The target was a bacterial protein containing a DUF503 domain.

Target sequence: MVVVGAVKIELYIHGAQGLKEKRSVVKRVLNRLRENFPVSAAEVEDMDLHQKAVIACALVTNDKSHANSVLDKLVDYLVGTGLCEVGRASIELINL

The site lay across several β-strands and their adjoining loops, where small and branched hydrophobic side chains were interspersed with polar and charged ones. The starting design, a 63-residue minibinder, met this surface with two helices and its N-terminal loop.

Starting sequence: EVFSKRELKVILKLLKEELKKLGKKEGLSKEEIKKLLKKVFKKFKKNYPDIKDFNEEGIFDFE

Predicted structure:
Amino acid sequence: MVVVGAVKIELYIHGAQGLKEKRSVVKRVLNRLRENFPVSAAEVEDMDLHQKAVIACALVTNDKSHANSVLDKLVDYLVGTGLCEVGRASIELINL
Amino acid sequence: EVFSKRELKVILKLLKEELKKLGKKEGLSKEEIKKLLKKVFKKFKKNYPDIKDFNEEGIFDFE
């Protein structure tokens, strides 16, 4: 049985002086998540805001508890990096 | 509503990427991967009635 998981994460980049600086922080966040977790990741909303971004990560697995565990650890990891403030994280799991 | 229409478009593309990776790893055909993506789409459709428009943008087209 295949399980798909996605998490939407709000990011706050306090002190970013413009869109270029925000995008640099977001790029670093996405790269760090891809390097450390078995996910695909991208910015999904608020591209025009210079102190806020919304990203998403997605994974596919055959174990629903594994999907939730990976996504929870991913959020905790991101908090621990200190690259930005992590806001609301919303997880969706779907059994196929 | 966890995801907006715009957010969901991106998320479905990410899931397509992940399903393609699973297909490589497990030896799944393009048809089998497409069926899995259609199941994902069908499940999201219940909560996101605007999602049907994504089908017209070729998200189910695999090379």

All structures, and all judgments of whether binding rose, fell or held, were computed rather than measured. Each variant was made by mutating the best binder so far, termed the template, and was compared with it.

## Variant 1: E7Y+F44E

In the starting binder, Glu7 of the first helix formed a salt bridge with target Lys8 and lay against Val44 and the like-charged Glu45. Binder Phe44, on the second helix, touched target Glu92 and Ile94. Modeling suggested that, upon E7Y+F44E, the binder retained its affinity, and the template was unchanged. Tyr7 packed against target Lys8, Val44 and Ala56, while Glu44 approached target Glu92, so one charge repulsion may have been traded for another.

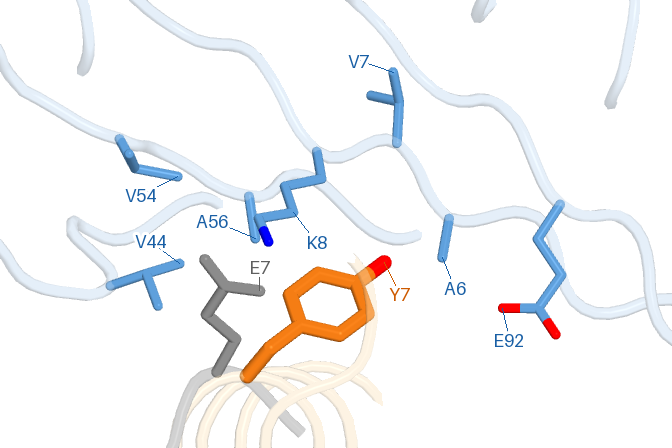
E7Y near target Lys8, Val44 and Ala56, with the old side chain in gray, the new in orange and target residues in blue. Each close-up shows one of several predicted models, with close polar atoms joined by dashes; only those that persist from model to model count as bonds in the text.

## Variant 2: E7D+E18P+F44M

Alongside positions 7 and 44, this variant altered binder Glu18, which hydrogen-bonded to the side chain and backbone of target Ser40 and touched Leu59 and Val60. Predicted affinity registered as essentially flat, and the template stayed. Asp7 kept the salt bridge, but Pro18 touched only target Val60 and Met44 only target Ile94. The contacts did not explain why a helical proline and the lost hydrogen bonds were tolerated.

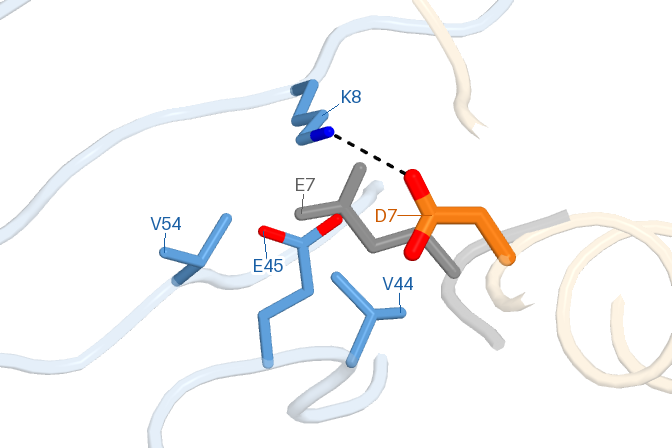
E7D beside target Lys8, Val44 and Glu45.

## Variant 3: E17H+K21Y+L36F

Binder Glu17 and Lys21 only grazed target Ser40, as Leu36 did target Leu96. The variant's computed affinity appeared lower than the template's. His17 remained marginal, Tyr21 found no stable partner, and Phe36 reached target Val2 and Leu96. The added bulk may have shifted the helices, since binder Lys43 lost its hydrogen bond to the backbone of target Asn95.

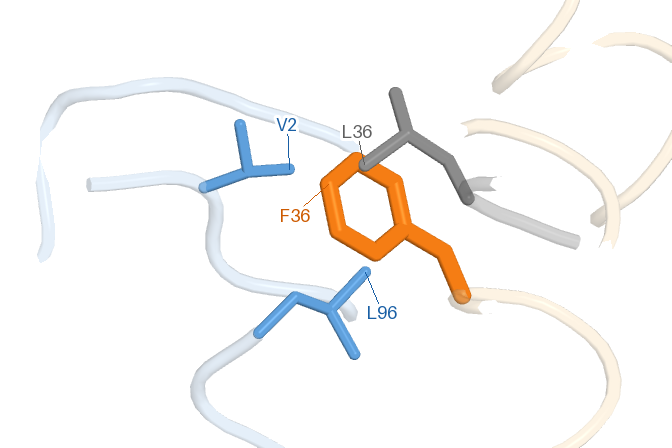
L36F with target Val2 and Leu96.

## Variant 4: V2A+V10A+K43R

Binder Val2 made a backbone hydrogen bond to target Lys8 and touched Ser90, Val10 rested on target Val44, and Lys43 engaged target Ile94 and Asn95. For this binder, V2A+V10A+K43R was predicted to be binding-neutral and was not kept. Ala2 had little contact, but Ala10 and Arg43 preserved their predecessors' interactions, which probably limited the effect.

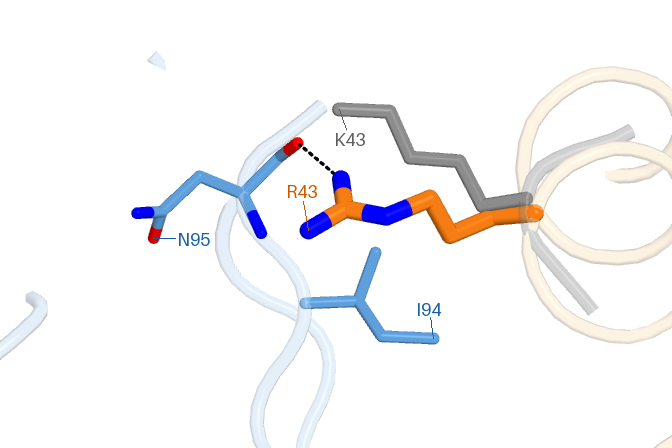
K43R beside target Ile94 and Asn95.

## Variant 5: L14F+K39Q

Binder Leu14 sat on a patch formed by target Ser40, Ala41, Ala42, Ala56 and Ala58, while Lys39 touched target Leu96. The variant's modeled grip was looser than before. Phe14 lost target Ala56, Gln39 scarcely reached Leu96, and binder Glu18 lost its bond to the Ser40 backbone. A rigid ring may have fitted the alanine patch less well than leucine.

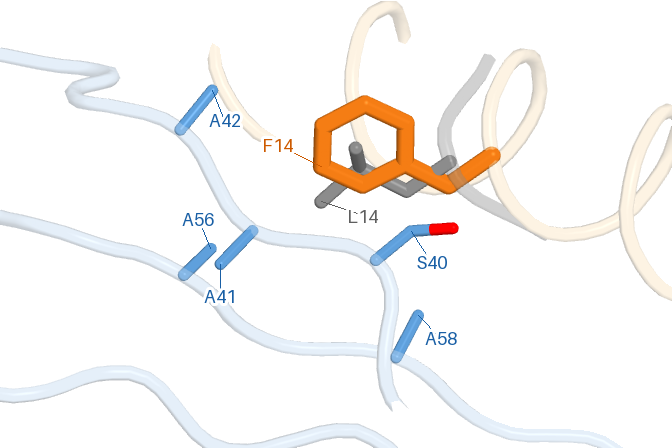
L14F over target Ser40, Ala42, Ala56 and Ala58.

## Variant 6: E7I+L14S

These mutations replaced binder Glu7, the partner of target Lys8, and Leu14, on the alanine patch. Modeling suggested a large loss of affinity. No reliable pose emerged, so new contacts could not be assigned. Plausibly, a small polar serine left the hydrophobic patch uncovered while isoleucine removed the salt bridge.

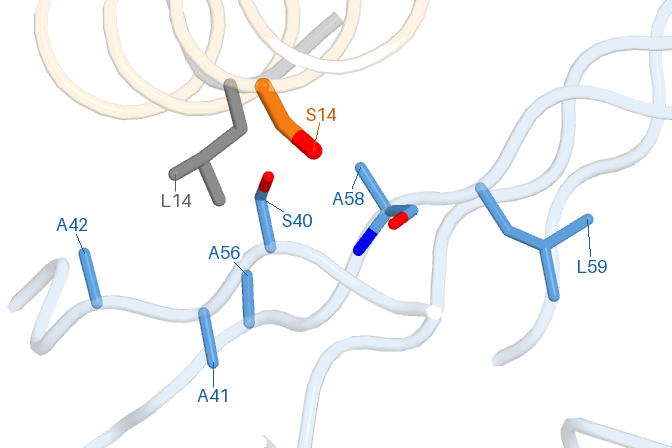
L14S, laid onto the template's pose, near target Ala42, Ala56 and Ala58.

## Variant 7: E1G+L15A+L22Y

Binder Glu1 had no lasting contact, Leu15 packed against target Val4 and Ala58, and Leu22 touched only target Val2. Predicted affinity went up, and this variant became the template. Tyr22 spread across target Val2, Val60, Thr61 and Asn62, whereas Gly1 stayed free and Ala15 made only glancing contacts. Elsewhere, binder Leu14 exchanged target Ala58 for Cys57, Ile11 reached target Ala6, and Tyr48 hydrogen-bonded to target Glu92. The broader tyrosine contact was a plausible contributor, although the smaller residue at position 15 might also have let the helix settle.

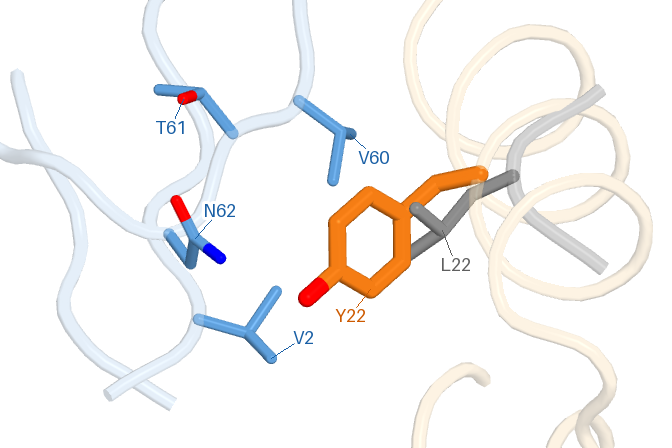
L22Y among target Val2, Val60, Thr61 and Asn62.

## Variant 8: L14P+L19I+K21R

In the new template, Leu14 covered the alanine patch, Leu19 touched target Val60, and Lys21 skimmed target Ser40. The variant's computed affinity appeared far lower. Pro14 retained only target Ser40, and Ile19 and Arg21 made little contact. Proline lacks both leucine's reach and a backbone amide hydrogen, so it probably uncovered the patch and may have distorted the helix.

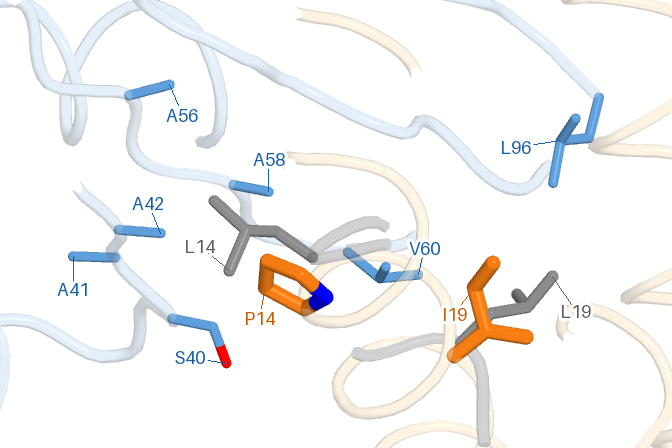
L14P+L19I with target Ser40, Ala42, Ala56 and Val60.

## Variant 9: I11V+F44Y

Binder Ile11 lay against target Ala6 and Ala56, and Phe44 against target Ile94. I11V+F44Y was predicted neither to help nor to hinder binding, and the template stood. The shorter Val11 only brushed its partners, while Tyr44 kept the Ile94 contact. New packing of binder Val2 against target Lys8 and Glu92 may have offset a small loss.

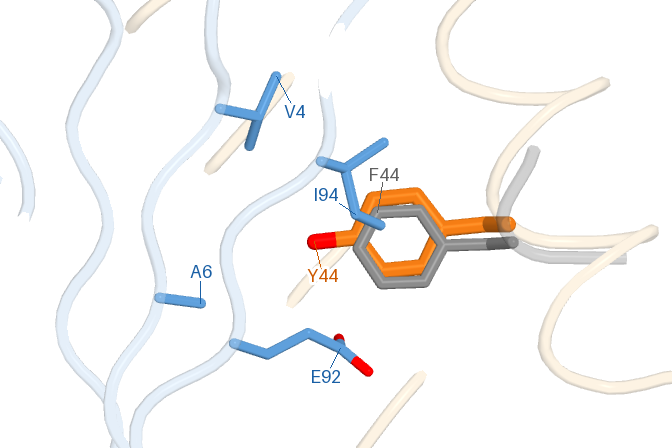
F44Y near target Glu92 and Ile94.

## Variant 10: L14P+Y22F

Binder Leu14, on the alanine patch, was mutated together with Tyr22, which spanned target Val2 and Val60 to Asn62. The modeled grip was far looser than before. Pro14 again touched only target Ser40, and Phe22, lacking the hydroxyl, lost target Thr61 and Asn62. The proline shared with variant 8 was the likelier cause, though it was not tested alone.

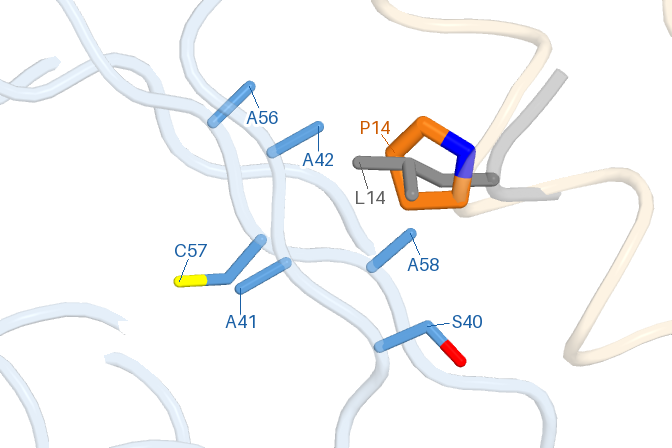
L14P over target Ser40, Ala42, Ala56 and Cys57.

## Variant 11: E18L+K39S

Binder Glu18 hydrogen-bonded to target Ser40 and packed against Val39, Leu59 and Val60, while binder Lys39 rested on target Leu96. Modeling suggested that the binder lost much of its affinity. Leu18 still packed but could form no side-chain hydrogen bonds, and Ser39 left the interface. Because variant 2 had tolerated losing the same bonds, albeit in the earlier template, their loss alone was an incomplete explanation.

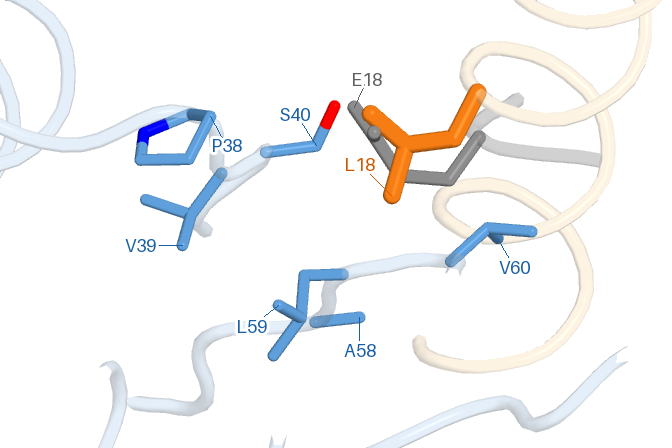
E18L beside target Ser40, Leu59 and Val60.

## Variant 12: F3K+K39L

Phe3, in the binder's N-terminal loop, touched target Ala6, Lys8 and Glu92, and binder Lys39 touched target Leu96. Predicted affinity stayed about level, leaving the template in place. Lys3 formed a salt bridge with target Asp46, and Leu39 kept the Leu96 contact. The loop seemingly exchanged aromatic packing for a charge pair at little cost.

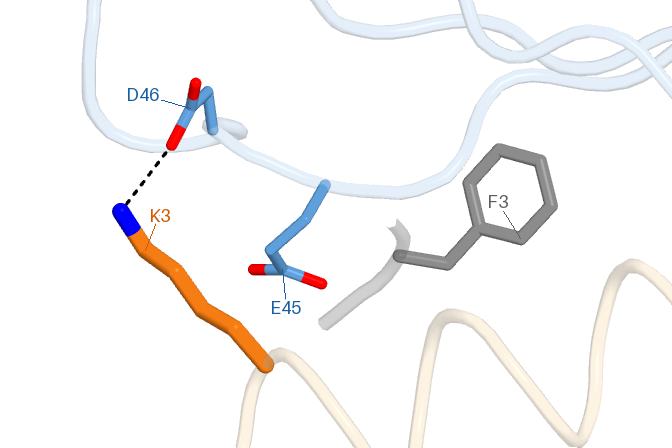
F3K near target Glu45 and Asp46, with the old binder laid onto the new pose.

## Variant 13: V2N+F3W

Binder Val2 bonded through its backbone to target Lys8 and touched Ser90, while Phe3 lay on target Ala6, Lys8 and Glu92. Computed affinity appeared about the same, and the mutations were not retained. Asn2 kept the hydrogen bond, which needed no particular side chain. Trp3 added target Val7 to the existing contacts, apparently without net benefit.

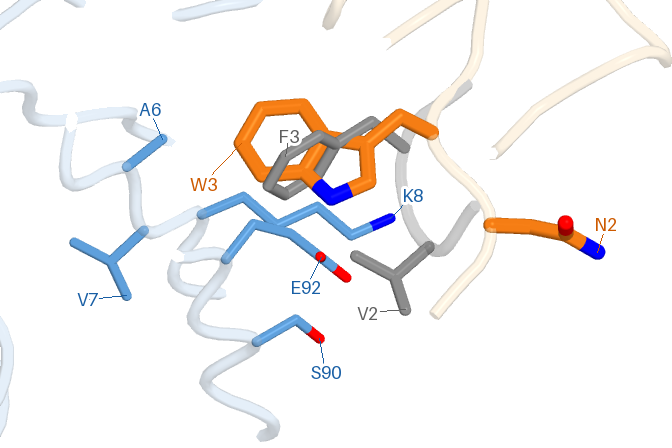
V2N+F3W with target Ala6, Val7, Lys8 and Glu92.

## Variant 14: L14Y+K43R

Binder Leu14 occupied the alanine patch, and Lys43 engaged target Ile94 and the Asn95 backbone. L14Y+K43R was predicted to hinder binding severely. Tyr14 lost target Ala56 and Cys57, whereas Arg43 preserved the lysine's interactions. Since K43R had also appeared in the neutral variant 4, the bulky, polar-tipped tyrosine was the more probable cause.

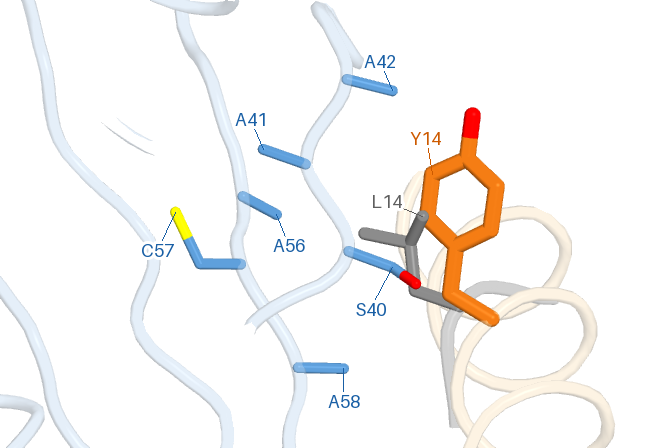
L14Y over target Ala42, Ala56 and Cys57.

## Variant 15: R6K+Y48N

Binder Arg6, in the first helix, formed a salt bridge with target Glu45, and the binder's loop residue Tyr48 hydrogen-bonded to target Glu92. The modeled grip was tighter than before, and both mutations entered the template. Lys6 kept the salt bridge, Asn48 hardly reached Glu92, and binder Phe44 now packed against that glutamate. Removing the tyrosine may have eased the second helix's fit, but the contacts offered no clear explanation.

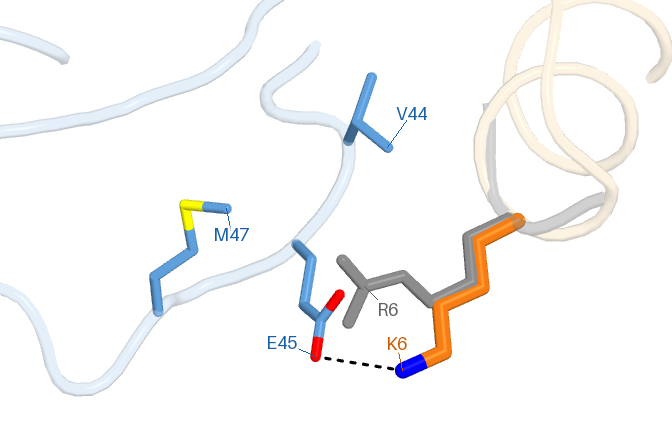
R6K near target Val44, Glu45 and Met47.

## Variant 16: E7D+L36I

Binder Glu7 paired with target Lys8 and touched Val44, while Leu36 now rested on target Leu96. Predicted affinity went down. Asp7 kept its salt bridge but lay close to target Glu45, which lost its pairing with binder Lys6, and Ile36 added target Val2. The disturbed charge network may have mattered, although E7D had been tolerated in variant 2, implying a role for context or for L36I.

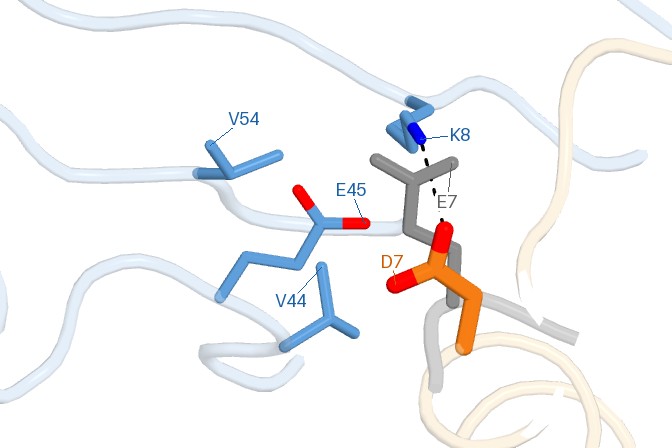
E7D among target Lys8, Val44 and Glu45.

## Variant 17: V2I+S4D

Binder Val2 made its backbone hydrogen bond to target Lys8, and Ser4 had no consistent partner. Modeling suggested that the binder retained its affinity, and the template was kept. Ile2 preserved the bond and touched target Ser90, while Asp4 remained unengaged. Both side chains were probably too peripheral to matter much.

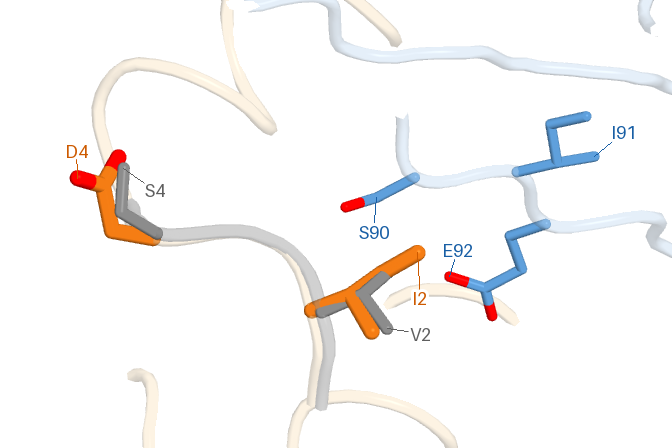
V2I+S4D with target Ser90, Ile91 and Glu92.

## Variant 18: F3I+L14M

Binder Phe3 packed against target Ala6, Lys8 and Glu92, and Leu14 against the alanine patch. The variant's computed affinity appeared lower than the template's. Met14 reached the same residues as leucine, but Ile3 made only faint contacts and binder Lys6 lost its salt bridge. Either weaker N-terminal contacts or methionine's greater flexibility could have contributed.

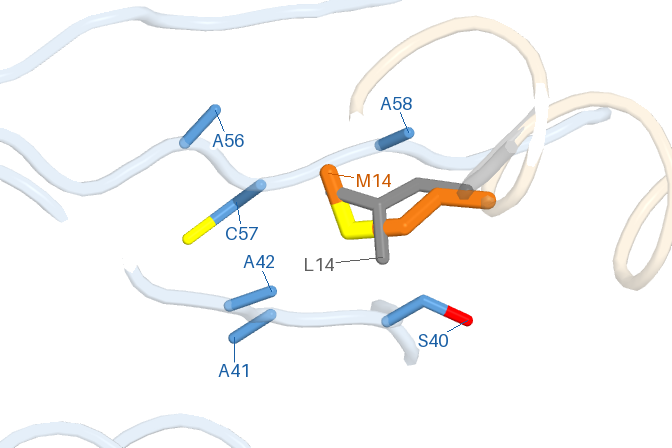
L14M over target Ser40, Ala42, Ala56 and Cys57.

## Variant 19: E7Y+L14V

Binder Glu7 contacted target Lys8 and Val44, and Leu14 extended across the patch to target Ala56 and Cys57. E7Y+L14V was predicted to hinder binding. Tyr7 touched target Lys8 and Ala56 without a salt bridge, while Val14 gained target Ala58 but lost Ala56 and Cys57. As E7Y had been tolerated in variant 1, suspicion fell on valine, which is shorter than leucine and less suited to helices.

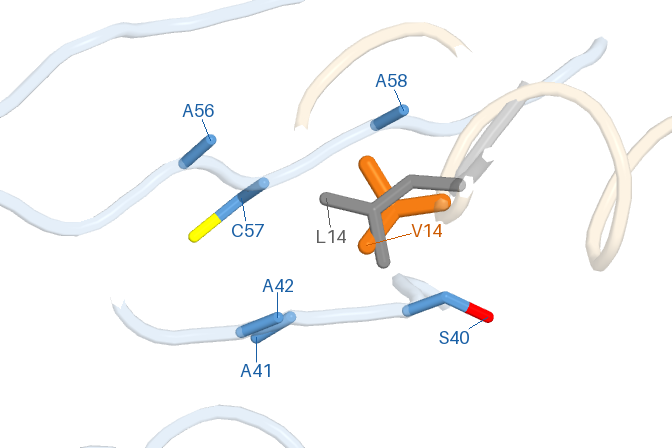
L14V over target Ala42, Ala56, Cys57 and Ala58.

## The resulting design and the target's preferences

The best design was variant 15, which carried E1G+R6K+L15A+L22Y+Y48N and was predicted to bind far better than the starting design, with a confidently modeled interface.

Final sequence: GVFSKKELKVILKLAKEELKKYGKKEGLSKEEIKKLLKKVFKKFKKNNPDIKDFNEEGIFDFE

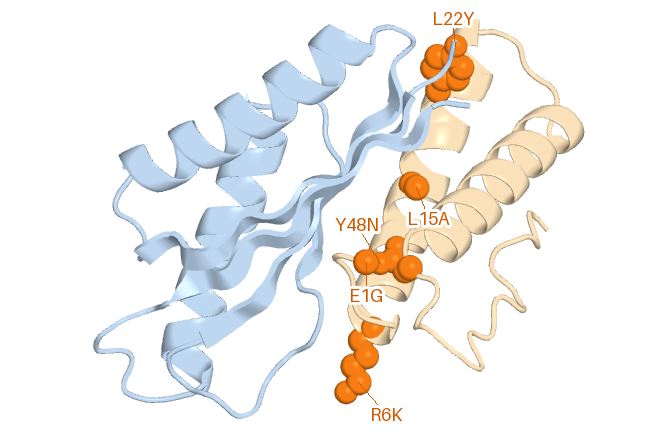
The final complex, with the target in pale blue, the binder in pale orange and side chains differing from the start as orange spheres.

Because mutations always came in groups, preferences at single positions remained inferences. The predictions most consistently favored leucine at binder position 14, over target Ala41, Ala42 and Ala56. Every variant placing an aromatic residue, serine, proline, valine or methionine there fared worse. Further along the helix, they favored Glu18 against target Ser40, with mixed evidence on its hydrogen bonds, and Tyr22 over target Val2 and Val60, accompanied by a small Ala15.

Around this core, the favored design paired binder Lys6 and Glu7 with target Glu45 and Lys8, respectively. Its second helix laid hydrophobic Leu36, Val40 and Phe44 along target Ile94 and Leu96, offered a long basic side chain at position 43 to the backbone of target Asn95, and was followed by Asn48. Binder positions 2 to 4 accepted varied chemistry. The predictions thus favored keeping leucine on the alanine patch and complementary charges beside it, while avoiding the combined removal of the contacts made by binder Glu18 and Lys39.